A glutamine, offering hydrogen bonds amid a largely hydrophobic helical surface, marked the binding site on the target, a STAS domain-containing protein from Geobacteraceae.

Target sequence: MGKKVFVNKANITLEGPLTVERAKELHLLLVERLDGMPEQAGGAAIDLCRVDDIDACGCQLLALFLENLKRRGAAPMLTAAPAAVRERIVTLGFGELLALQPEP

The starting design was a 92-residue minibinder: SVSEEEFWANMGNVDGGIPVIVFILQNAESEEERIKAVEKALRKLKRKYKKDPKKYKARAEEFISIVEGFDFEDEEFRERLKKAIEELKKAL

In silico complex, binder last:
Amino acid sequence: MGKKVFVNKANITLEGPLTVERAKELHLLLVERLDGMPEQAGGAAIDLCRVDDIDACGCQLLALFLENLKRRGAAPMLTAAPAAVRERIVTLGFGELLALQPEP
Amino acid sequence: SVSEEEFWANMGNVDGGIPVIVFILQNAESEEERIKAVEKALRKLKRKYKKDPKKYKARAEEFISIVEGFDFEDEEFRERLKKAIEELKKAL
């Protein structure tokens, strides 16, 4: 009898401003999400649809979060970023580092 | 926690090791730590900008805006910082 392997996907939702004013809170939130995701064998979608602002601090924290997920074996991806947030990420020079996907 | 230490340990693997300057300004234990972080970030940002101006111009401008808005207690550092920022602005 063969063992079934299930591909787990995590959906991580972020909301509100990803900016300097929330840096301490964002850091704690991201660490909590890492603590809740032991080894992963699948994708992790980081949904940005409810994010309404981002600055360089937010971009750096996100990049660190993605790197931590990669180091734990997950395949993280940012999804559903609003147009203004996507443009800000690109303008700040984080487009490649954060691997933004084309969205409608 | 281990996740907290792991989170920051990956800074060197991301963003060329440029510190998250605003986080450090808000959470450092002392003015001296804040000063060290700003000076380290300035050195790295200037180096990265020289190699890839298009990638780092807007980031440098935001860094300047954040640091100029922060109330450092050390008057001598304020003067050094003002000069260093002026030089960075000329390079942008």
């Amino acid at each position: 009898m063969g063992k079934k392997v299930f591909v787990n996907k995590a959906n991580i939702t972020l909301e509100g401003p990803l900016t300097v004013e929330r840096a301490k809170e964002l850091h704690l939130l991201l660490v909590e999400r890492l603590d809740g995701m032991p080894e992963q064998a699948g994708g992790a979608a980081i949904d940005l649809c409810r994010v309404d602002d981002i600055d360089a601090c937010g971009c750096q924290l996100l990049a660190l979060f993605l790197e931590n997920l990669k180091r734990r074996g997950a395949a993280p991806m940012l999804t559903a970023a609003p147009a203004a947030v996507r443009e800000r990420i690109v303008t700040l020079g984080f487009g490649e580092l954060l691997a933004l996907q084309p969205e409608p | 926690s281990v996740s907290e230490e792991e989170f920051w340990a990956n800074m060197g693997n991301v963003d060329g090791g440029i510190p998250v300057i605003v986080f450090i300004l808000q959470n450092a234990e002392s003015e001296e730590e804040r000063i060290k972080a700003v000076e380290k970030a300035l050195r790295k940002l200037k180096r990265k900008y020289k190699k890839d101006p298009k990638k780092y111009k807007a980031r440098a401008e935001e860094f300047i805006s954040i640091v100029e808005g922060f109330d450092f207690e050390d008057e001598e550092f304020r003067e050094r910082l003002k000069k260093a920022i002026e030089e960075l602005k000329k390079a942008l």

All structures and effects described here were predicted by computation, and none was measured in an experiment.

The glutamine, target Q60, was hydrogen-bonded to the loop following binder helix 1. That helix laid F7 and W8 against target H27, L61 and L64, while helix 2 met target C57 and helix 4 reached target L92 and F94.

The first variant carried M11Q, replacing a helix 1 methionine that rested against target L64. Predicted affinity was much higher, and the variant became the running best. The glutamine kept the L64 contact, while binder N10 lost its hydrogen bond to target N68 and binder F23 left target A23. These contacts did not explain the gain, although a polar side chain may have suited a partly exposed position better.

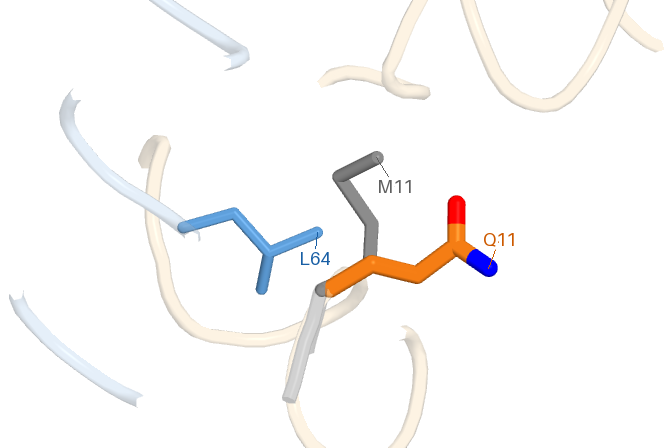
M11Q beside target L64, with the old side chain in gray, the new one in orange and the target in blue. The close-ups each come from a single predicted structure, whose polar contacts are dashed; the text follows the consensus of the predictions, so the two can differ.

D15W changed a loop aspartate that hydrogen-bonded to target Q60 and touched target L97. The mutation was predicted to be strongly deleterious and was dropped. The tryptophan lay against Q60 but bonded to it only through the backbone, and binder P19 lost its own backbone bond to Q60. A bulky ring was probably a poor substitute for a small carboxylate able to accept a hydrogen bond from the glutamine amide.

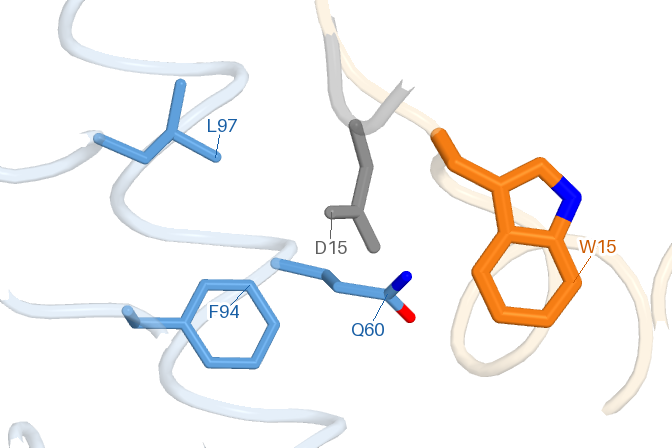
D15W with target Q60, F94 and L97.

S1G and K55R were introduced together. Binder S1 had no stable partner, whereas K55 in helix 4 touched target G93 and formed a salt bridge with target E96. The pair was expected to hurt and was not kept. G1 grazed target D35, and R55 hydrogen-bonded to the G93 backbone but no longer paired with E96. The lost salt bridge was a plausible cause, though neither mutation was examined alone.

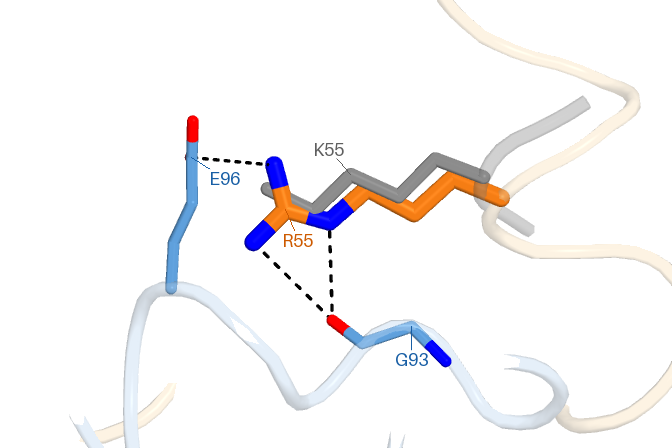
K55R with target G93 and E96.

Q11S shortened the binder glutamine that lay against target L64. It was predicted to be neutral, so Q11 stayed. The serine only brushed L64, which suggested that close packing here mattered little. Glutamine and serine are both polar, and this may have been their shared advantage over methionine.

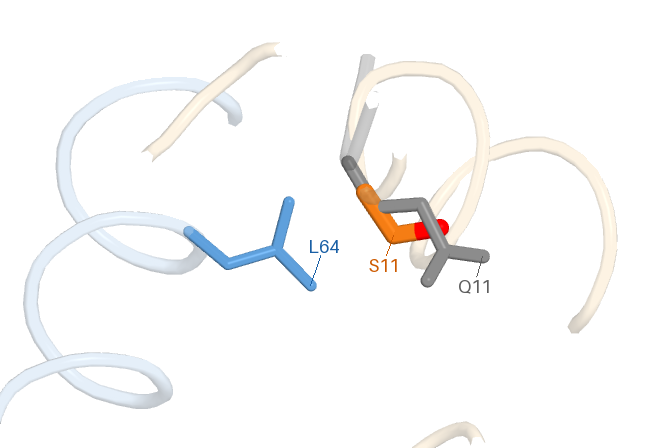
Q11S beside target L64.

Another variant combined V2A, at a valine with no persistent target contact, and R59M, at a helix 4 arginine lying against target L92 and F94. It was expected to be a much weaker binder and was set aside. A2 found no partner, and M59 retained only F94. Binder V14 gained target L97, but binder D15 lost its hydrogen bond to target Q60 and binder K55 left target G93. The arginine may have helped organize the region around Q60, although this pairing could not separate the two mutations.

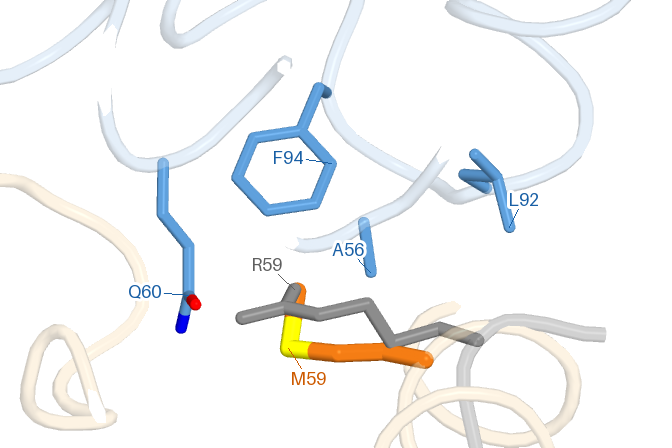
R59M with target A56, Q60, L92 and F94.

V2A was also paired with E62T. Unlike the unengaged V2, binder E62 in helix 4 formed a salt bridge with target R88, hydrogen-bonded to the backbone of target A56, and touched target L92 and the like-charged D55. The predicted effect was strongly negative, and neither mutation was retained. A2 again made no lasting contact, and T62 scarcely reached A56. The binder loop also shifted, with D15 bonding to target Q60 through its backbone instead of its side chain and P19 losing its bond. Removal of the negative charge near R88 may have contributed.

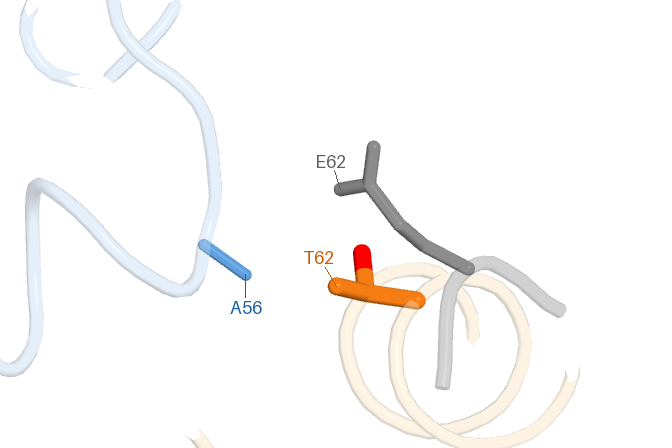
E62T near target A56, with the old binder superimposed on the new pose.

E62K alone reversed the charge of the same glutamate, which sat near target D55 and R88. Predicted affinity was far lower, leaving the running best unchanged. The lysine touched only D55, without a salt bridge, and the contacts with target A56, R88 and L92 disappeared. The position appeared to favor an acid despite the nearby D55, perhaps because of the positive charge of R88.

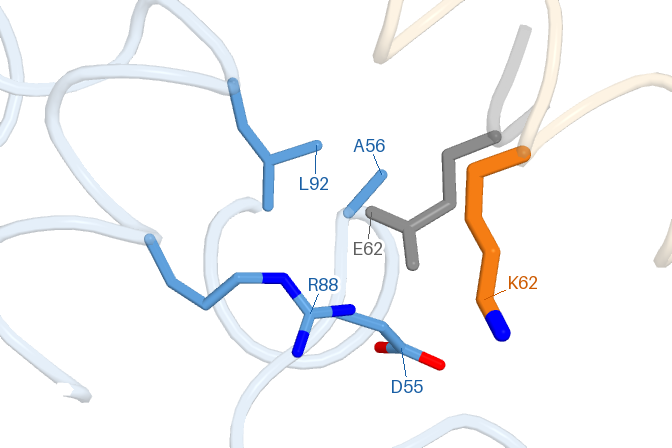
E62K with target D55, A56, R88 and L92.

In helix 2, I21L altered an isoleucine that contacted target C57 and made a backbone hydrogen bond to target Q60. This mutation was expected to hurt greatly and was discarded. The leucine held no stable contact with the target. Binder D15 traded its side-chain bond to Q60 for a backbone one, and binder I18 and P19 settled against C57. Because the two residues are isomers, side-chain shape probably influenced how the adjoining loop was seated.

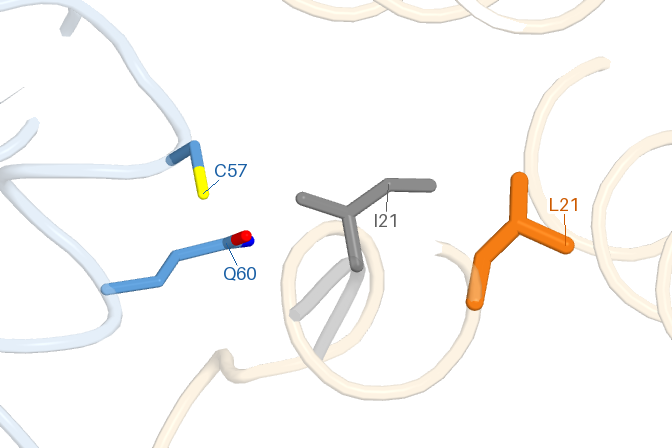
I21L with target C57 and Q60.

I18V and A58N changed a loop isoleucine that grazed target Q60 and a helix 4 alanine that rested on target T91. Together they were predicted to be highly deleterious and were not carried forward. V18 still grazed Q60, N58 added a hydrogen bond to the T91 backbone, and binder S1 and S3 gained contacts with target D35. The contacts offered no explanation for the decline.

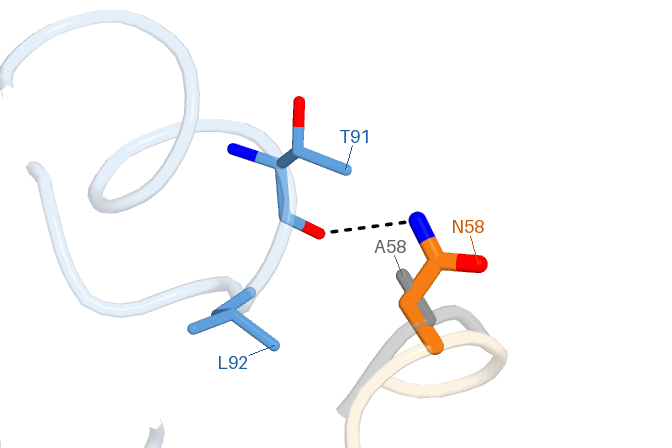
A58N with target T91 and L92.

V20H replaced a binder loop valine that made only glancing contact with target Q60. The variant was expected to be a far weaker binder, and valine was kept. The histidine had no steady partner. Binder I18 and P19 moved against target C57, while binder D15 and P19 lost their hydrogen bonds to Q60. The valine seemed to matter mainly by supporting the conformation of the loop.

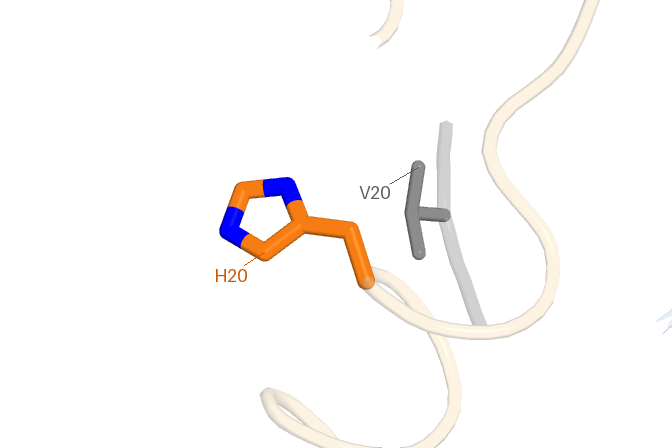
V20H, with the old binder overlaid on the new pose and no target residue near enough to be drawn.

N10G removed a helix 1 side chain that leaned on target R71. Predicted affinity was essentially unchanged, and the running best kept N10. The glycine lightly touched target L64 and R71. Binder R59 gained hydrogen bonds to the backbone of target L92 and G93, while binder V14 and D15 parted from target E67 and L97, respectively. These changes may have cancelled, or the asparagine may have contributed little.

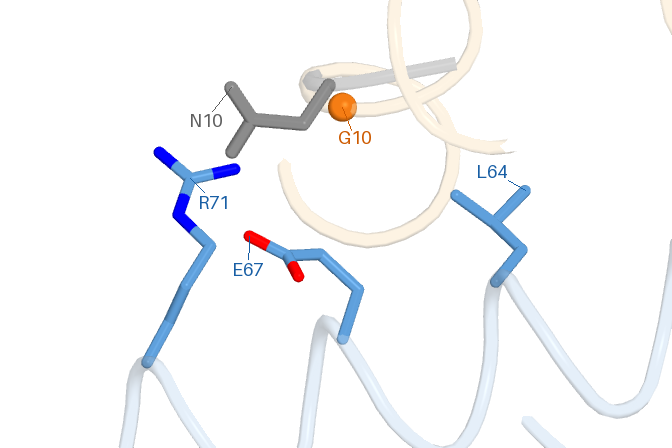
N10G with target L64, E67 and R71.

V22A and E62D shortened two side chains at once. Binder V22 in helix 2 had touched target A23, C57 and L61, and binder E62 had engaged target D55, A56, R88 and L92. The predicted effect was positive, and this variant became the running best. A22 sat against target V20 and C57, while binder V20 gained C57 and binder F23 regained target A23. D62 only brushed A56, so the R88 salt bridge appeared dispensable in this setting. The smaller alanine may have let helix 2 settle while aspartate preserved a useful charge, but neither could be credited alone.

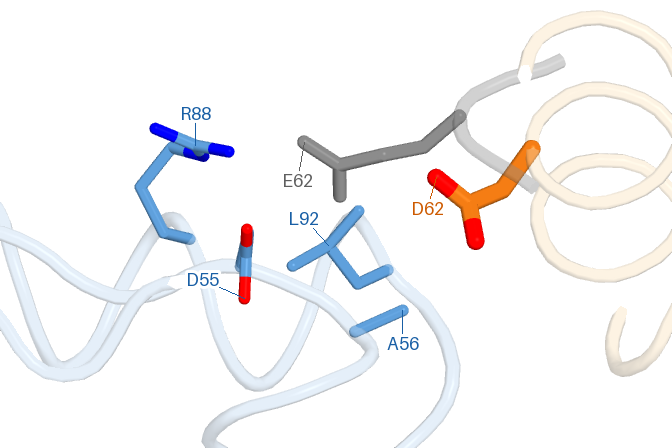
E62D with target D55, A56, R88 and L92.

On this background, V20P replaced the binder valine that now lay against target C57 and Q60. The mutation was predicted to be deleterious and was not adopted. The proline kept only Q60, binder A22 also lost C57, and contacts near the binder's N-terminus rearranged. As with histidine, the replacement may have disturbed a loop geometry that valine supported, in this case by restricting the backbone.

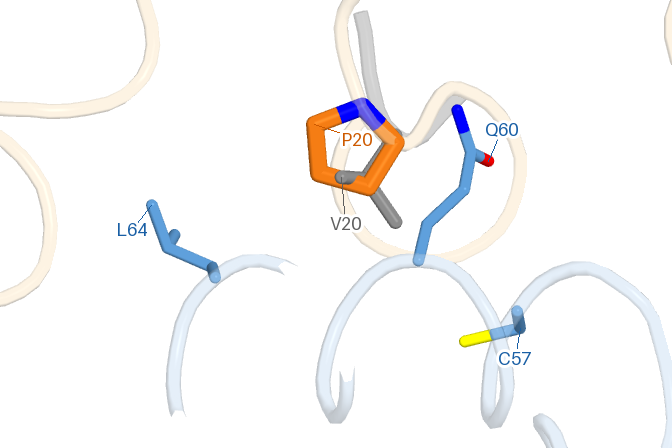
V20P with target C57, Q60 and L64.

W8G was combined with I21Y. Binder W8 had covered target H27, L61 and L64, whereas I21 now only skimmed target Q60. Predicted affinity was lower, and both original residues stayed. G8 retained just a marginal contact with L64. Y21 lay against target A56, C57 and Q60 and made a backbone bond to Q60, while binder I18 lost its own. Loss of the large indole surface may have outweighed the new helix 2 contacts, although the two effects were not separated.

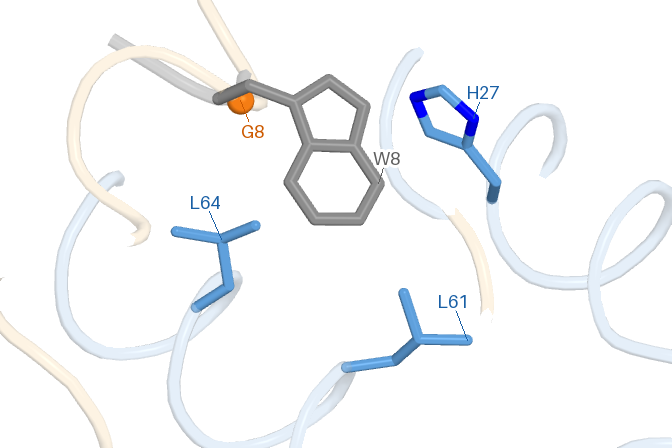
W8G with target H27, L61 and L64.

R59M was then made alone, at a binder arginine that rested on target F94. It was expected to hurt substantially and was rejected. The methionine still touched F94, but binder D15 lost its hydrogen bond to target Q60, as in the earlier variant containing R59M. Hydrophobic contact thus seemed insufficient here, and the charged end of the arginine may have helped position D15.

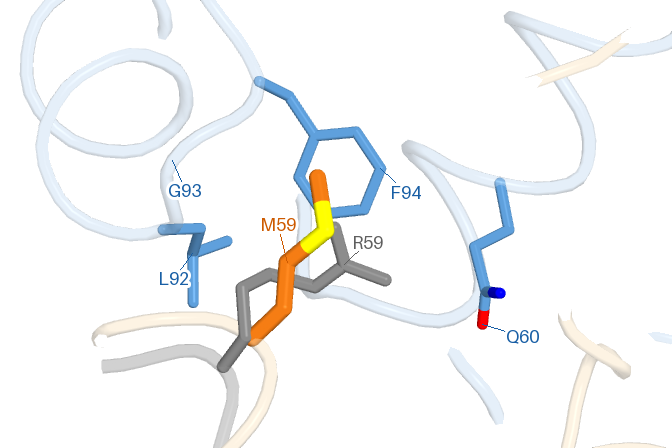
R59M with target Q60, L92, G93 and F94.

V2A was likewise made alone, at a binder valine that by now touched target V31, L34 and D35 and formed a backbone hydrogen bond to D35. The predicted effect was neutral, and the running best was unchanged. A2 held no stable contact, but binder S3 hydrogen-bonded to D35, and binder F7 and D15 gained target L61 and F94, respectively. The N-terminus appeared adaptable, which pointed to R59M and E62T as the likelier causes of the earlier declines involving V2A.

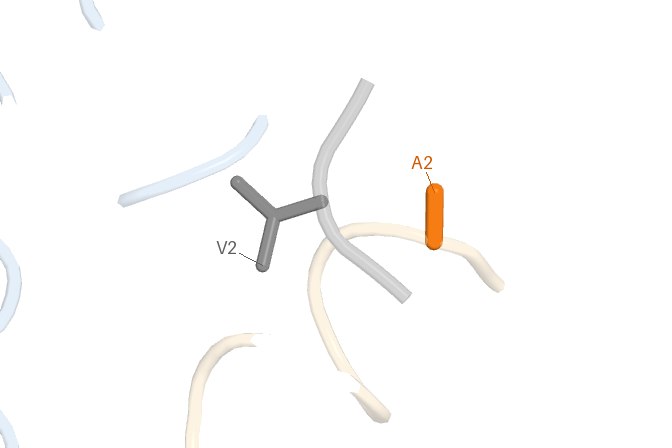
V2A, with the old binder superimposed on the new pose and no target residue close enough to be shown.

The best design overall carried M11Q, V22A and E62D. Its interface was modelled with confidence, and it was expected to be a much stronger binder than the starting design.

Final sequence: SVSEEEFWANQGNVDGGIPVIAFILQNAESEEERIKAVEKALRKLKRKYKKDPKKYKARAEDFISIVEGFDFEDEEFRERLKKAIEELKKAL

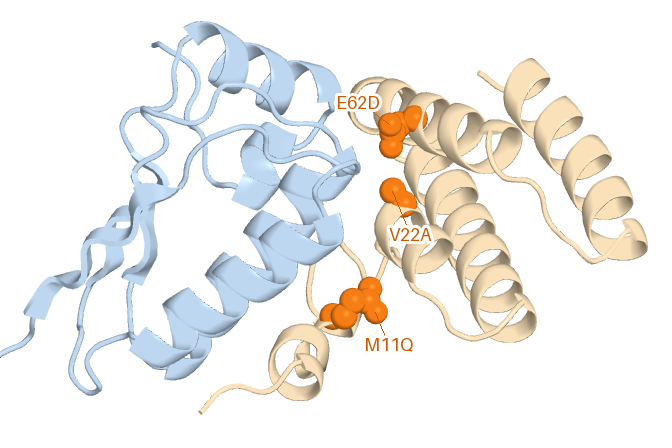
The final complex, with the target in pale blue, the binder in pale orange and the side chains that differ from the start as orange spheres.

Taken together, the predictions favored a binder that covered the hydrophobic surface around target H27 and L64 with aromatic residues, here F7, W8 and F23, and surrounded target Q60 with hydrogen bonds from D15 and the backbone of I18 and P19. Every variant that lost the D15 side-chain bond had much lower predicted affinity. Near this loop, the favored binder residues were valine at 20 and isoleucine at 21. On helix 4 they were arginine at 59, an acid at 62 and, less certainly, lysine at 55 facing target E96 and alanine at 58. Position 11 preferred a polar side chain to methionine, alanine at 22 was favored together with aspartate at 62, and positions 2 and 10 tolerated smaller residues. The predictions argued against a bulky ring at 15, histidine or proline at 20, leucine at 21, methionine at 59 and lysine or threonine at 62, and added contacts elsewhere did not make up for a disturbed loop at target Q60.